Researcher: The target is the protein annotated as "RNA signal recognition particle 4.5S RNA": MSYIDGFVIAVPTANKQKFIEHARHFDSLFIELGATRVIEAWGDDVPDGKVTDFSRAVQATAEETVAFSWVEWPDKATRHAGMKKMMEDPRMDPSTPGNPPMPFDGKRMIFGGFEPVVEVTA

The starting antibody Fv, with heavy (HC) and light (LC) chains each numbered sequentially, is: VH: QVQLQQWGAGLLKPSETLSLTCAVYGGSIRNLFWSWIRQPPGKGLEWIGEIDEYGNANYNPSLKSRVTMSVDTSKNQFSLKVSSVTAADTAVYFCAREGLFLEVLDVWGKGTTVTVSS VL: QSVLTQPPSASGTPGQRVSISCSGSSSNIGSQYVWWYQQLPGTAPKLLIFQGEIRPSGVPDRFSGSKSGTSASLAISGLRSEDEADYYCAAHDSILLIIVFGTGTKVTVL

Structure prediction before any mutation:
Amino acid sequence: MSYIDGFVIAVPTANKQKFIEHARHFDSLFIELGATRVIEAWGDDVPDGKVTDFSRAVQATAEETVAFSWVEWPDKATRHAGMKKMMEDPRMDPSTPGNPPMPFDGKRMIFGGFEPVVEVTA
Amino acid sequence: QVQLQQWGAGLLKPSETLSLTCAVYGGSIRNLFWSWIRQPPGKGLEWIGEIDEYGNANYNPSLKSRVTMSVDTSKNQFSLKVSSVTAADTAVYFCAREGLFLEVLDVWGKGTTVTVSS
Amino acid sequence: QSVLTQPPSASGTPGQRVSISCSGSSSNIGSQYVWWYQQLPGTAPKLLIFQGEIRPSGVPDRFSGSKSGTSASLAISGLRSEDEADYYCAAHDSILLIIVFGTGTKVTVL
């Protein structure tokens, strides 16, 4: 049974290239830690909602674009082992000298772990 | 690895202002929250507040009227001030880092003992 | 409410299992990750458990954490004399926007 970590991120639209470079650096590390797939999706056709929407979820401004991202793990146990290694790996630490600077406000990023409850394939 | 060194005056008189500084080594102060925590003698841990690199702070409501935190990104440092101290402010004061993805106080300073005399 | 409730003390003999409870509310333990700290006398707290059940490297596997509803628990199996310390749970509070600590539990090894 796979497991998913999901992310919603408000990224300054001018920082799209920096976001892609940052993502390439860190997403390969998730694979090394046992993830099977990482997707970073840049907001393209994201409507405003009547009650809520992606932009409000992360307090995105008019100058920001919402990214929708996720990490796929083979199971929850592998995800837990990856989180332990991530805590201790300086390559994953945003404060480590030489790591690419974060091109978005990390404090407005939301994330969590999700157990797939329905999976339908073509 | 990130290390925290902290300093400040350890002996104060009532009504004085406590002032402590924490320097970050082996990493950048940016992109994270940085906290102060205190522990009175023989008692538990009390979170005082946190601050980010932009100066956005959250304070414990019980102390909010007397607490000010600041950040100096050019020196990679953050600071705590507690005004109008009394004997109740006698404690060991710790600085700590809040990890971004783990949202836990994962790196701690060694502590500074502050005594408020009569 | 700005504190998580723990028993003030717990004790055991070497080799025994000791459990420490941590009671909170829906705005903290009920909806947030729980951390545990070990504090030896005269030292800063040391992270023992994060995200409720994950141990950093260097923490023996005899330490384990769990959570159910608005309560969390730390268990120490195979109790050793070096485990004599104070233990604190902690969590964010989503309503107060603060970090709350437990009241602390002194573990004594008899």

Modeller: All structures and binding outcomes here are computed predictions, not laboratory measurements.

Researcher: In CDR-H1, HC Leu32 only grazes target Pro94 and Ser95. What does L32S do?

Modeller: Predicted binding is about the same, so the starting design remains the current lead. Serine makes no lasting contact, and the leucine probably contributes little in this pose.

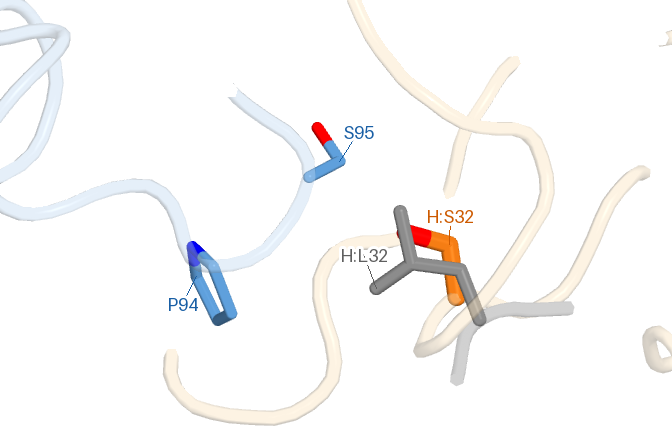
HC L32S beside target Pro94 and Ser95, with the old side chain gray, the new one orange and target residues blue. Only one of the repeated predictions is pictured each time, with dashes for its possible hydrogen bonds; the text goes by what most predictions agree on, which may be fewer bonds.

Researcher: HC Ser28 shares a backbone-to-backbone hydrogen bond with target Ser95, while LC Pro56 in CDR-L2 brushes target Lys84 and Glu88. What about HC S28H with LC P56F?

Modeller: The pair is predicted to weaken binding and is dropped. No reliable pose emerges, and neither replacement can be blamed alone.

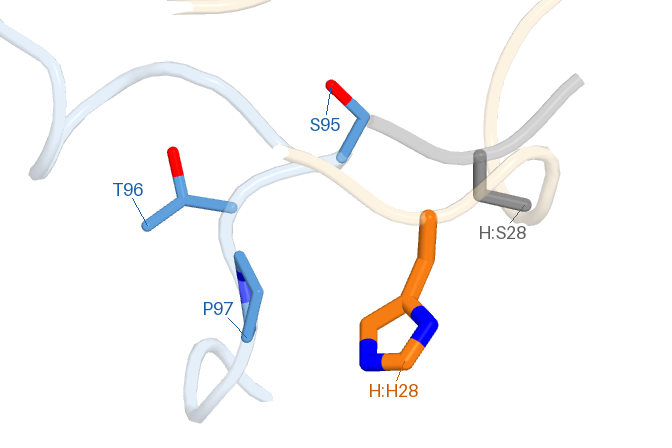
HC S28H with target Ser95, Thr96 and Pro97.

Researcher: HC Asp106 in CDR-H3 rests against target Met87, and LC Tyr33 in CDR-L1 skims target Arg79. How does HC D106E with LC Y33R fare?

Modeller: Modelled binding hardly changes, and the current lead stays. The glutamate only grazes Met87, while the arginine meets target Phe111 but sits near the similarly charged Arg79. Gains and costs may cancel.

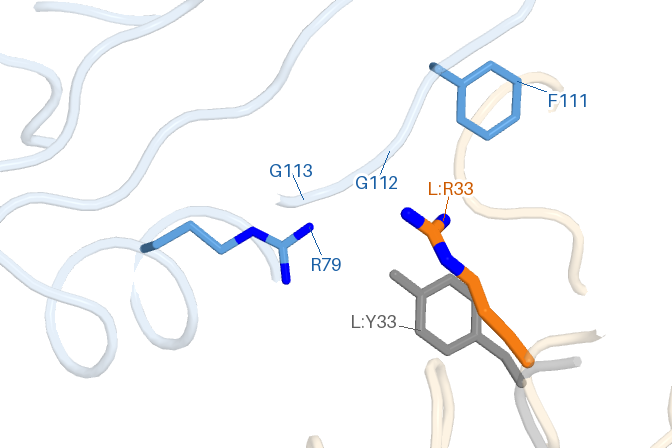
LC Y33R with target Arg79 and Phe111.

Researcher: HC Gly27 lightly touches target Ser95 and Pro97, and HC Leu102 contacts target Met87. What follows from G27M with L102W?

Modeller: Binding is predicted to stay level, so neither is kept. Methionine lies against Ser95, and tryptophan covers target Met83, Met86 and Met87. However, HC Ser28 and Arg97 lose their hydrogen bonds to Ser95, perhaps offsetting the added packing.

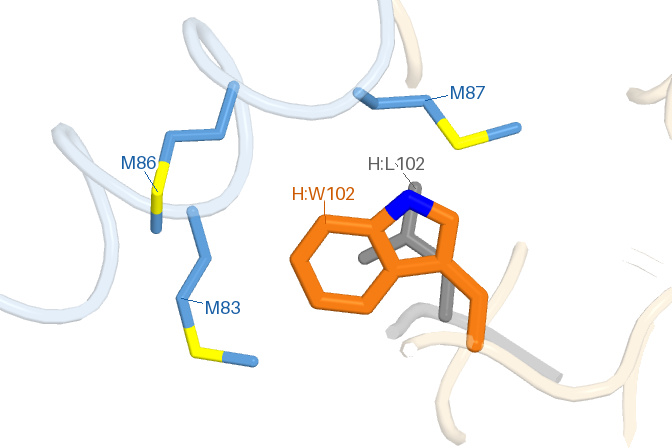
HC L102W with target Met83, Met86 and Met87.

Researcher: And HC S28G alone, where serine's backbone bonds to target Ser95?

Modeller: The prediction is essentially unchanged, and serine stays. Glycine keeps the bond, which needs no side chain. Elsewhere, HC Leu32 settles against target Pro94, and LC Leu47 leaves target Met87.

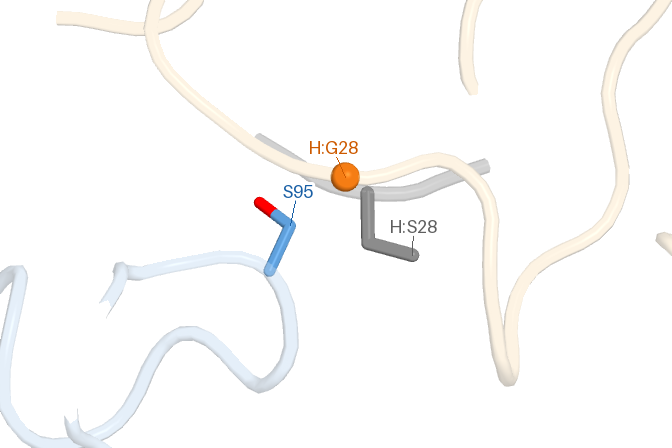
HC S28G with target Ser95.

Researcher: Suppose that serine is replaced through HC S28T, alongside HC E53S in CDR-H2, where glutamate just reaches target Lys107.

Modeller: Expected binding is similar, so the current lead stands. Threonine keeps the backbone bond and leans on target Ser95, while the new serine has no steady partner. Packing shifts elsewhere, and its gains may be offset by HC Asp52 losing its salt bridge to Lys107.

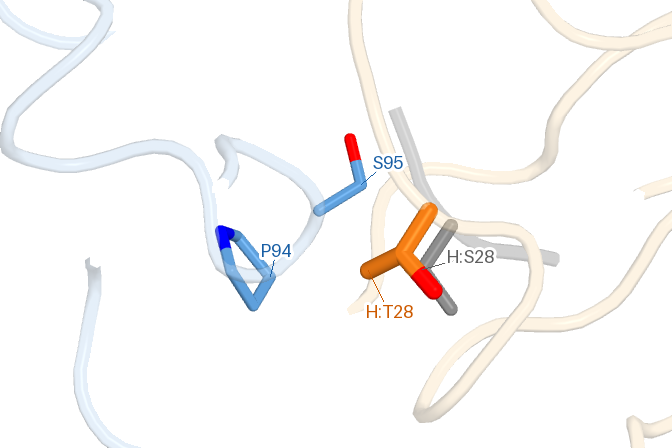
HC S28T with target Pro94 and Ser95.

Researcher: HC Phe101 in CDR-H3 sits against target Phe7 and Met109. What if F101M accompanies HC S28Y, at the backbone link to target Ser95?

Modeller: This variant is predicted to strengthen binding and becomes the current lead. Tyrosine keeps the link and reaches target Pro97, methionine contacts target Met86 and Phe111, and HC Leu32 meets target Pro94. A ring against proline and a flexible chain among hydrophobic residues could both help, but their contributions cannot be separated.

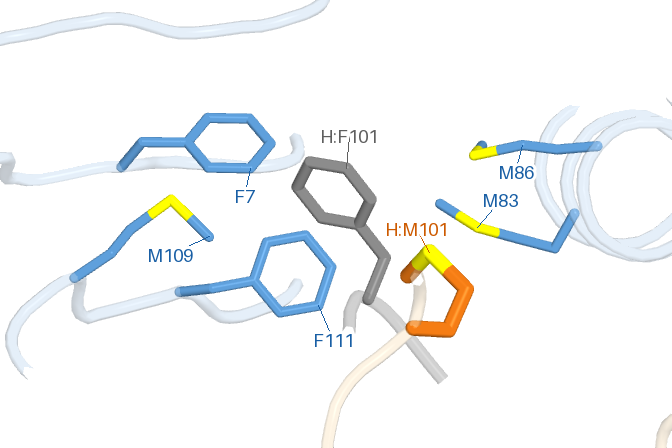
HC F101M with target Phe7, Met83, Met86, Met109 and Phe111.

Researcher: LC framework residue Phe50 now lies against target Met83 and Met87, and LC Gln51 hydrogen-bonds to target Arg79. What do F50Y and Q51I do together?

Modeller: They are predicted to weaken binding and are discarded. The pose is too uncertain to explain why, although isoleucine's side chain cannot make glutamine's hydrogen bond.

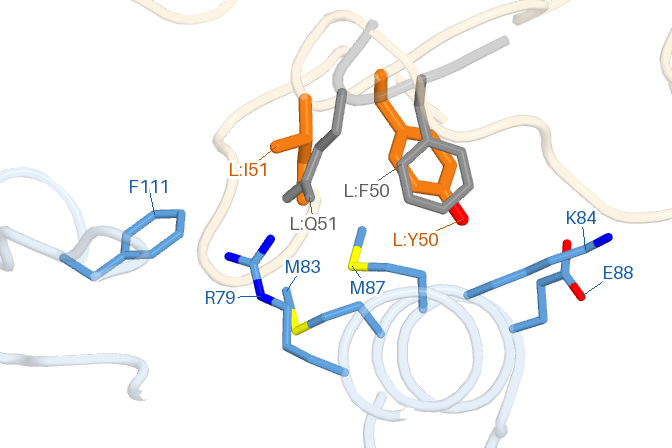
LC F50Y and Q51I with target Arg79, Met83 and Met87.

Researcher: HC Leu100 in CDR-H3 contacts target Met92 and Pro94. What about L100P?

Modeller: Weaker binding is predicted, so leucine stays. Proline touches target Asp93 and Pro94 but no longer Met92. Its shorter reach or constrained backbone may suit this loop poorly.

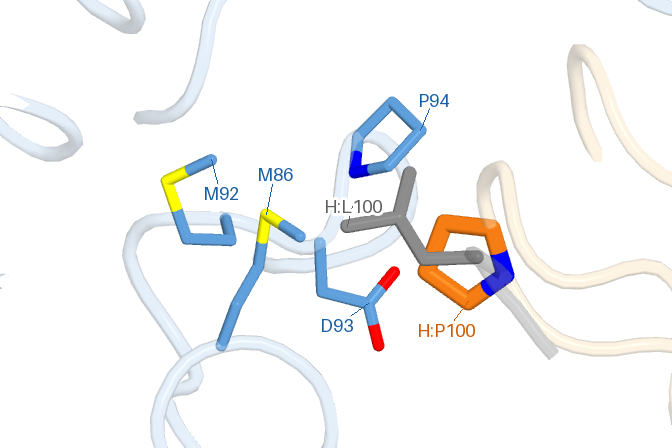
HC L100P with target Met92, Asp93 and Pro94.

Researcher: With HC Leu32 now resting on target Pro94, how does L32R fare?

Modeller: It is predicted to weaken binding and is not kept. Arginine forms a salt bridge with target Asp93, but the Pro94 packing disappears, as do the hydrogen bonds from HC Arg97 to target Ser95 and LC Gln51 to target Arg79. The bridge apparently fails to repay those losses.

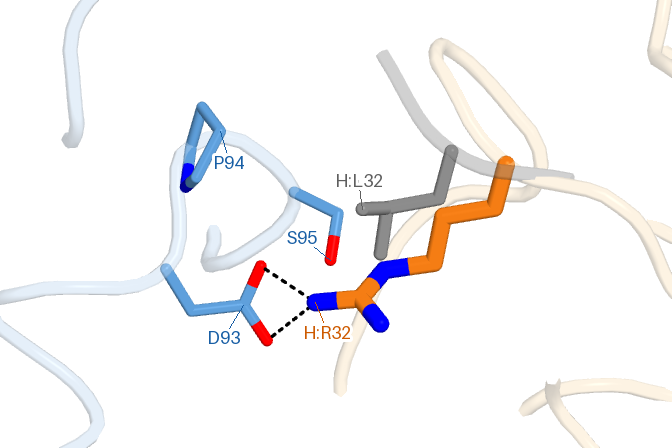
HC L32R with target Asp93, Pro94 and Ser95.

Researcher: HC Asn56 in CDR-H2 has no consistent target contact. What does N56Q change?

Modeller: Predicted binding holds steady, and asparagine stays. The longer amide finds no partner either, which probably explains the indifference.

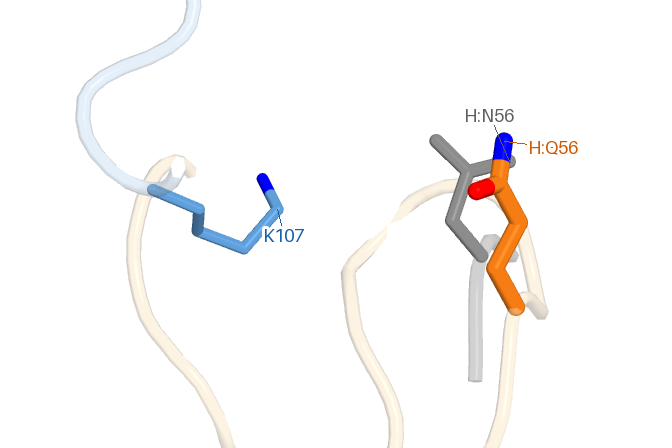
HC N56Q with target Lys107.

Researcher: HC Arg97 makes a salt bridge with target Asp93 and a hydrogen bond to target Ser95, while LC Arg55 brushes target Lys84. What about HC R97P with LC R55S?

Modeller: This variant is predicted to weaken binding greatly and is rejected. It has no dependable pose. Proline cannot supply Arg97's polar interactions, a plausible cause, though the LC replacement may also matter.

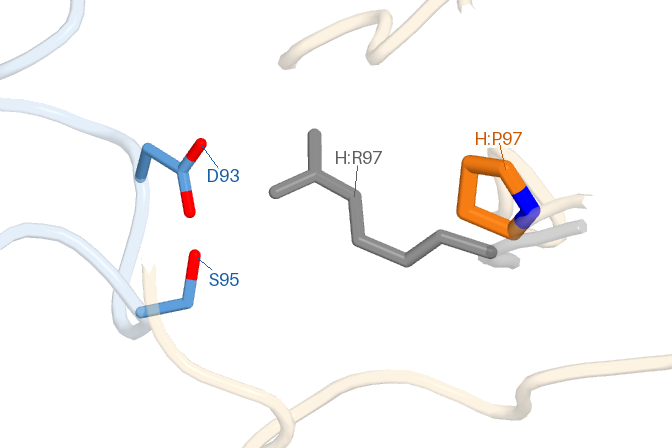
HC R97P, laid onto the earlier design's pose, with target Asp93 and Ser95.

Researcher: HC Tyr28 bonds to the backbone of target Ser95 and lies against target Pro97. What happens with Y28L?

Modeller: Leucine is predicted to strengthen binding and enters the current lead. Both interactions persist, so the contacts do not explain the gain. A smaller hydrophobic group may simply fit Pro97 better.

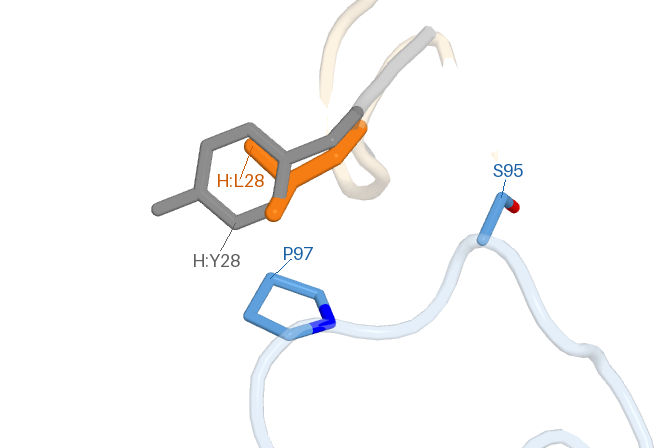
HC Y28L with target Ser95 and Pro97.

Researcher: HC Phe33 in CDR-H1 presses against target Lys107. And F33L?

Modeller: Stronger binding is predicted, and the replacement is carried forward. Leucine only grazes Lys107, so added contact there is not the reason. Removing bulk might let neighbouring residues settle, but that is speculation.

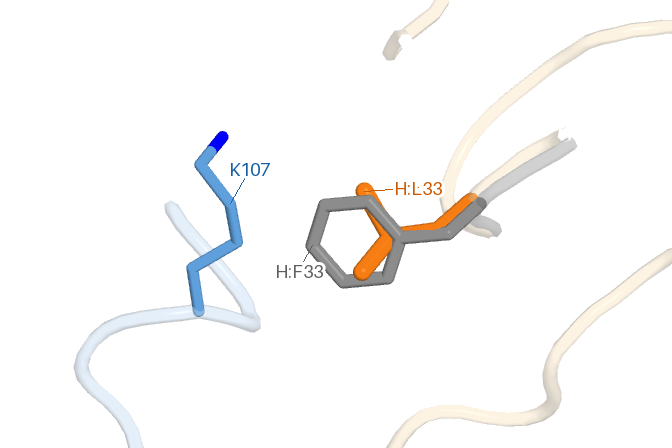
HC F33L with target Lys107.

Researcher: HC Glu103 in CDR-H3 sits against target Phe111. What does E103Q do?

Modeller: It is predicted to strengthen binding, making this variant the current lead. Glutamine keeps the same contact. A neutral amide probably costs less to withdraw from water beside an aromatic ring than a charged carboxylate does.

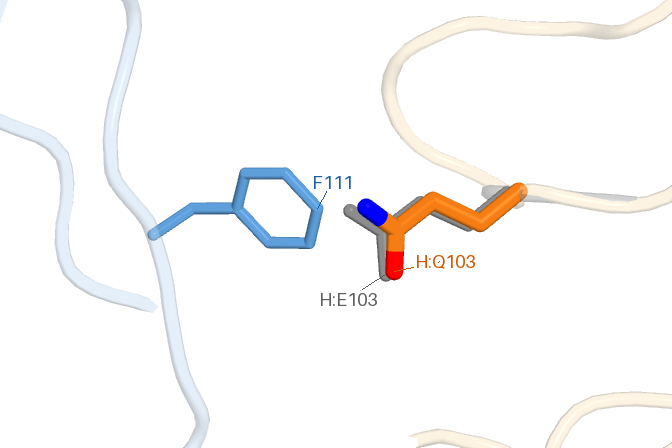
HC E103Q with target Phe111.

Researcher: HC Leu32 still rests on target Pro94. How about L32F?

Modeller: Binding is predicted to weaken sharply, so leucine remains. Phenylalanine spreads across target Asp93, Pro94 and Ser95, but HC Arg30 loses its hydrogen bonds to the backbone of target Pro94 and Thr96. The larger ring may push the two loops out of alignment.

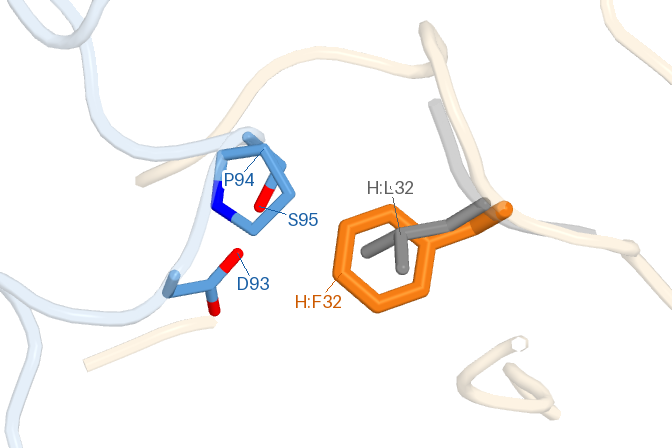
HC L32F with target Asp93, Pro94 and Ser95.

Researcher: HC Leu28 has the backbone bond to target Ser95 and contacts target Pro97. What about L28T?

Modeller: It is predicted to weaken binding by a wide margin and is dropped. The backbone bond survives, but the Pro97 contact goes, along with HC Arg30's bond to target Thr96. Threonine probably lacks the nonpolar reach of leucine or tyrosine, which fits the earlier threonine variant showing no advantage over serine.

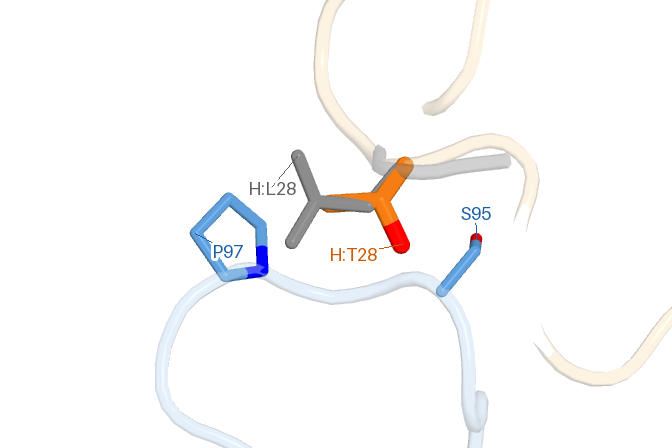
HC L28T with target Ser95 and Pro97.

Researcher: Which design is best overall?

Modeller: The one carrying HC S28L, F33L, F101M and E103Q, with LC unchanged. It has a confidently modelled interface and is predicted to bind far more strongly than the start: VH: QVQLQQWGAGLLKPSETLSLTCAVYGGLIRNLLWSWIRQPPGKGLEWIGEIDEYGNANYNPSLKSRVTMSVDTSKNQFSLKVSSVTAADTAVYFCAREGLMLQVLDVWGKGTTVTVSS VL: QSVLTQPPSASGTPGQRVSISCSGSSSNIGSQYVWWYQQLPGTAPKLLIFQGEIRPSGVPDRFSGSKSGTSASLAISGLRSEDEADYYCAAHDSILLIIVFGTGTKVTVL

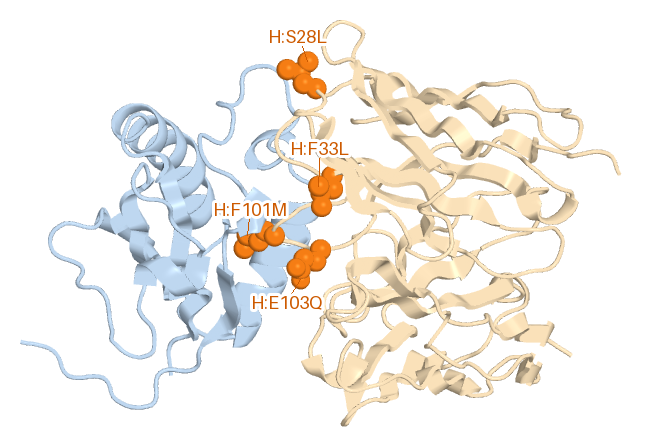
The whole final complex, with the target pale blue, the binder pale orange and side chains that differ from the start as orange spheres.

Researcher: What does this target want from a binder?

Modeller: Along the target loop from Asp93 to Met102, the predictions favor hydrogen bonds flanked by moderately sized hydrophobic side chains. HC Arg97 engages target Asp93 and Ser95, HC Arg30 bonds to the loop's backbone, and leucines at HC 28 and 32 cover target Pro97 and Pro94.

Against target Phe7, Met83, Met86, Met87 and Phe111, they favor uncharged partners: HC Met101, Leu102 and Gln103, with LC Phe50. Polar contacts complete the interface, from HC Asp52 to target Lys107, LC Gln51 to target Arg79, and LC Ser57 to target Glu88. At HC 33, leucine is preferred to phenylalanine.

They disfavor arginine or phenylalanine at HC 32, threonine in place of HC Leu28, and proline at HC 100. Replacing HC Arg97 or LC Phe50 and Gln51 also looks risky, though that evidence comes from paired replacements. Extra contact brings no predicted benefit here when it costs existing hydrogen bonds to the target loop.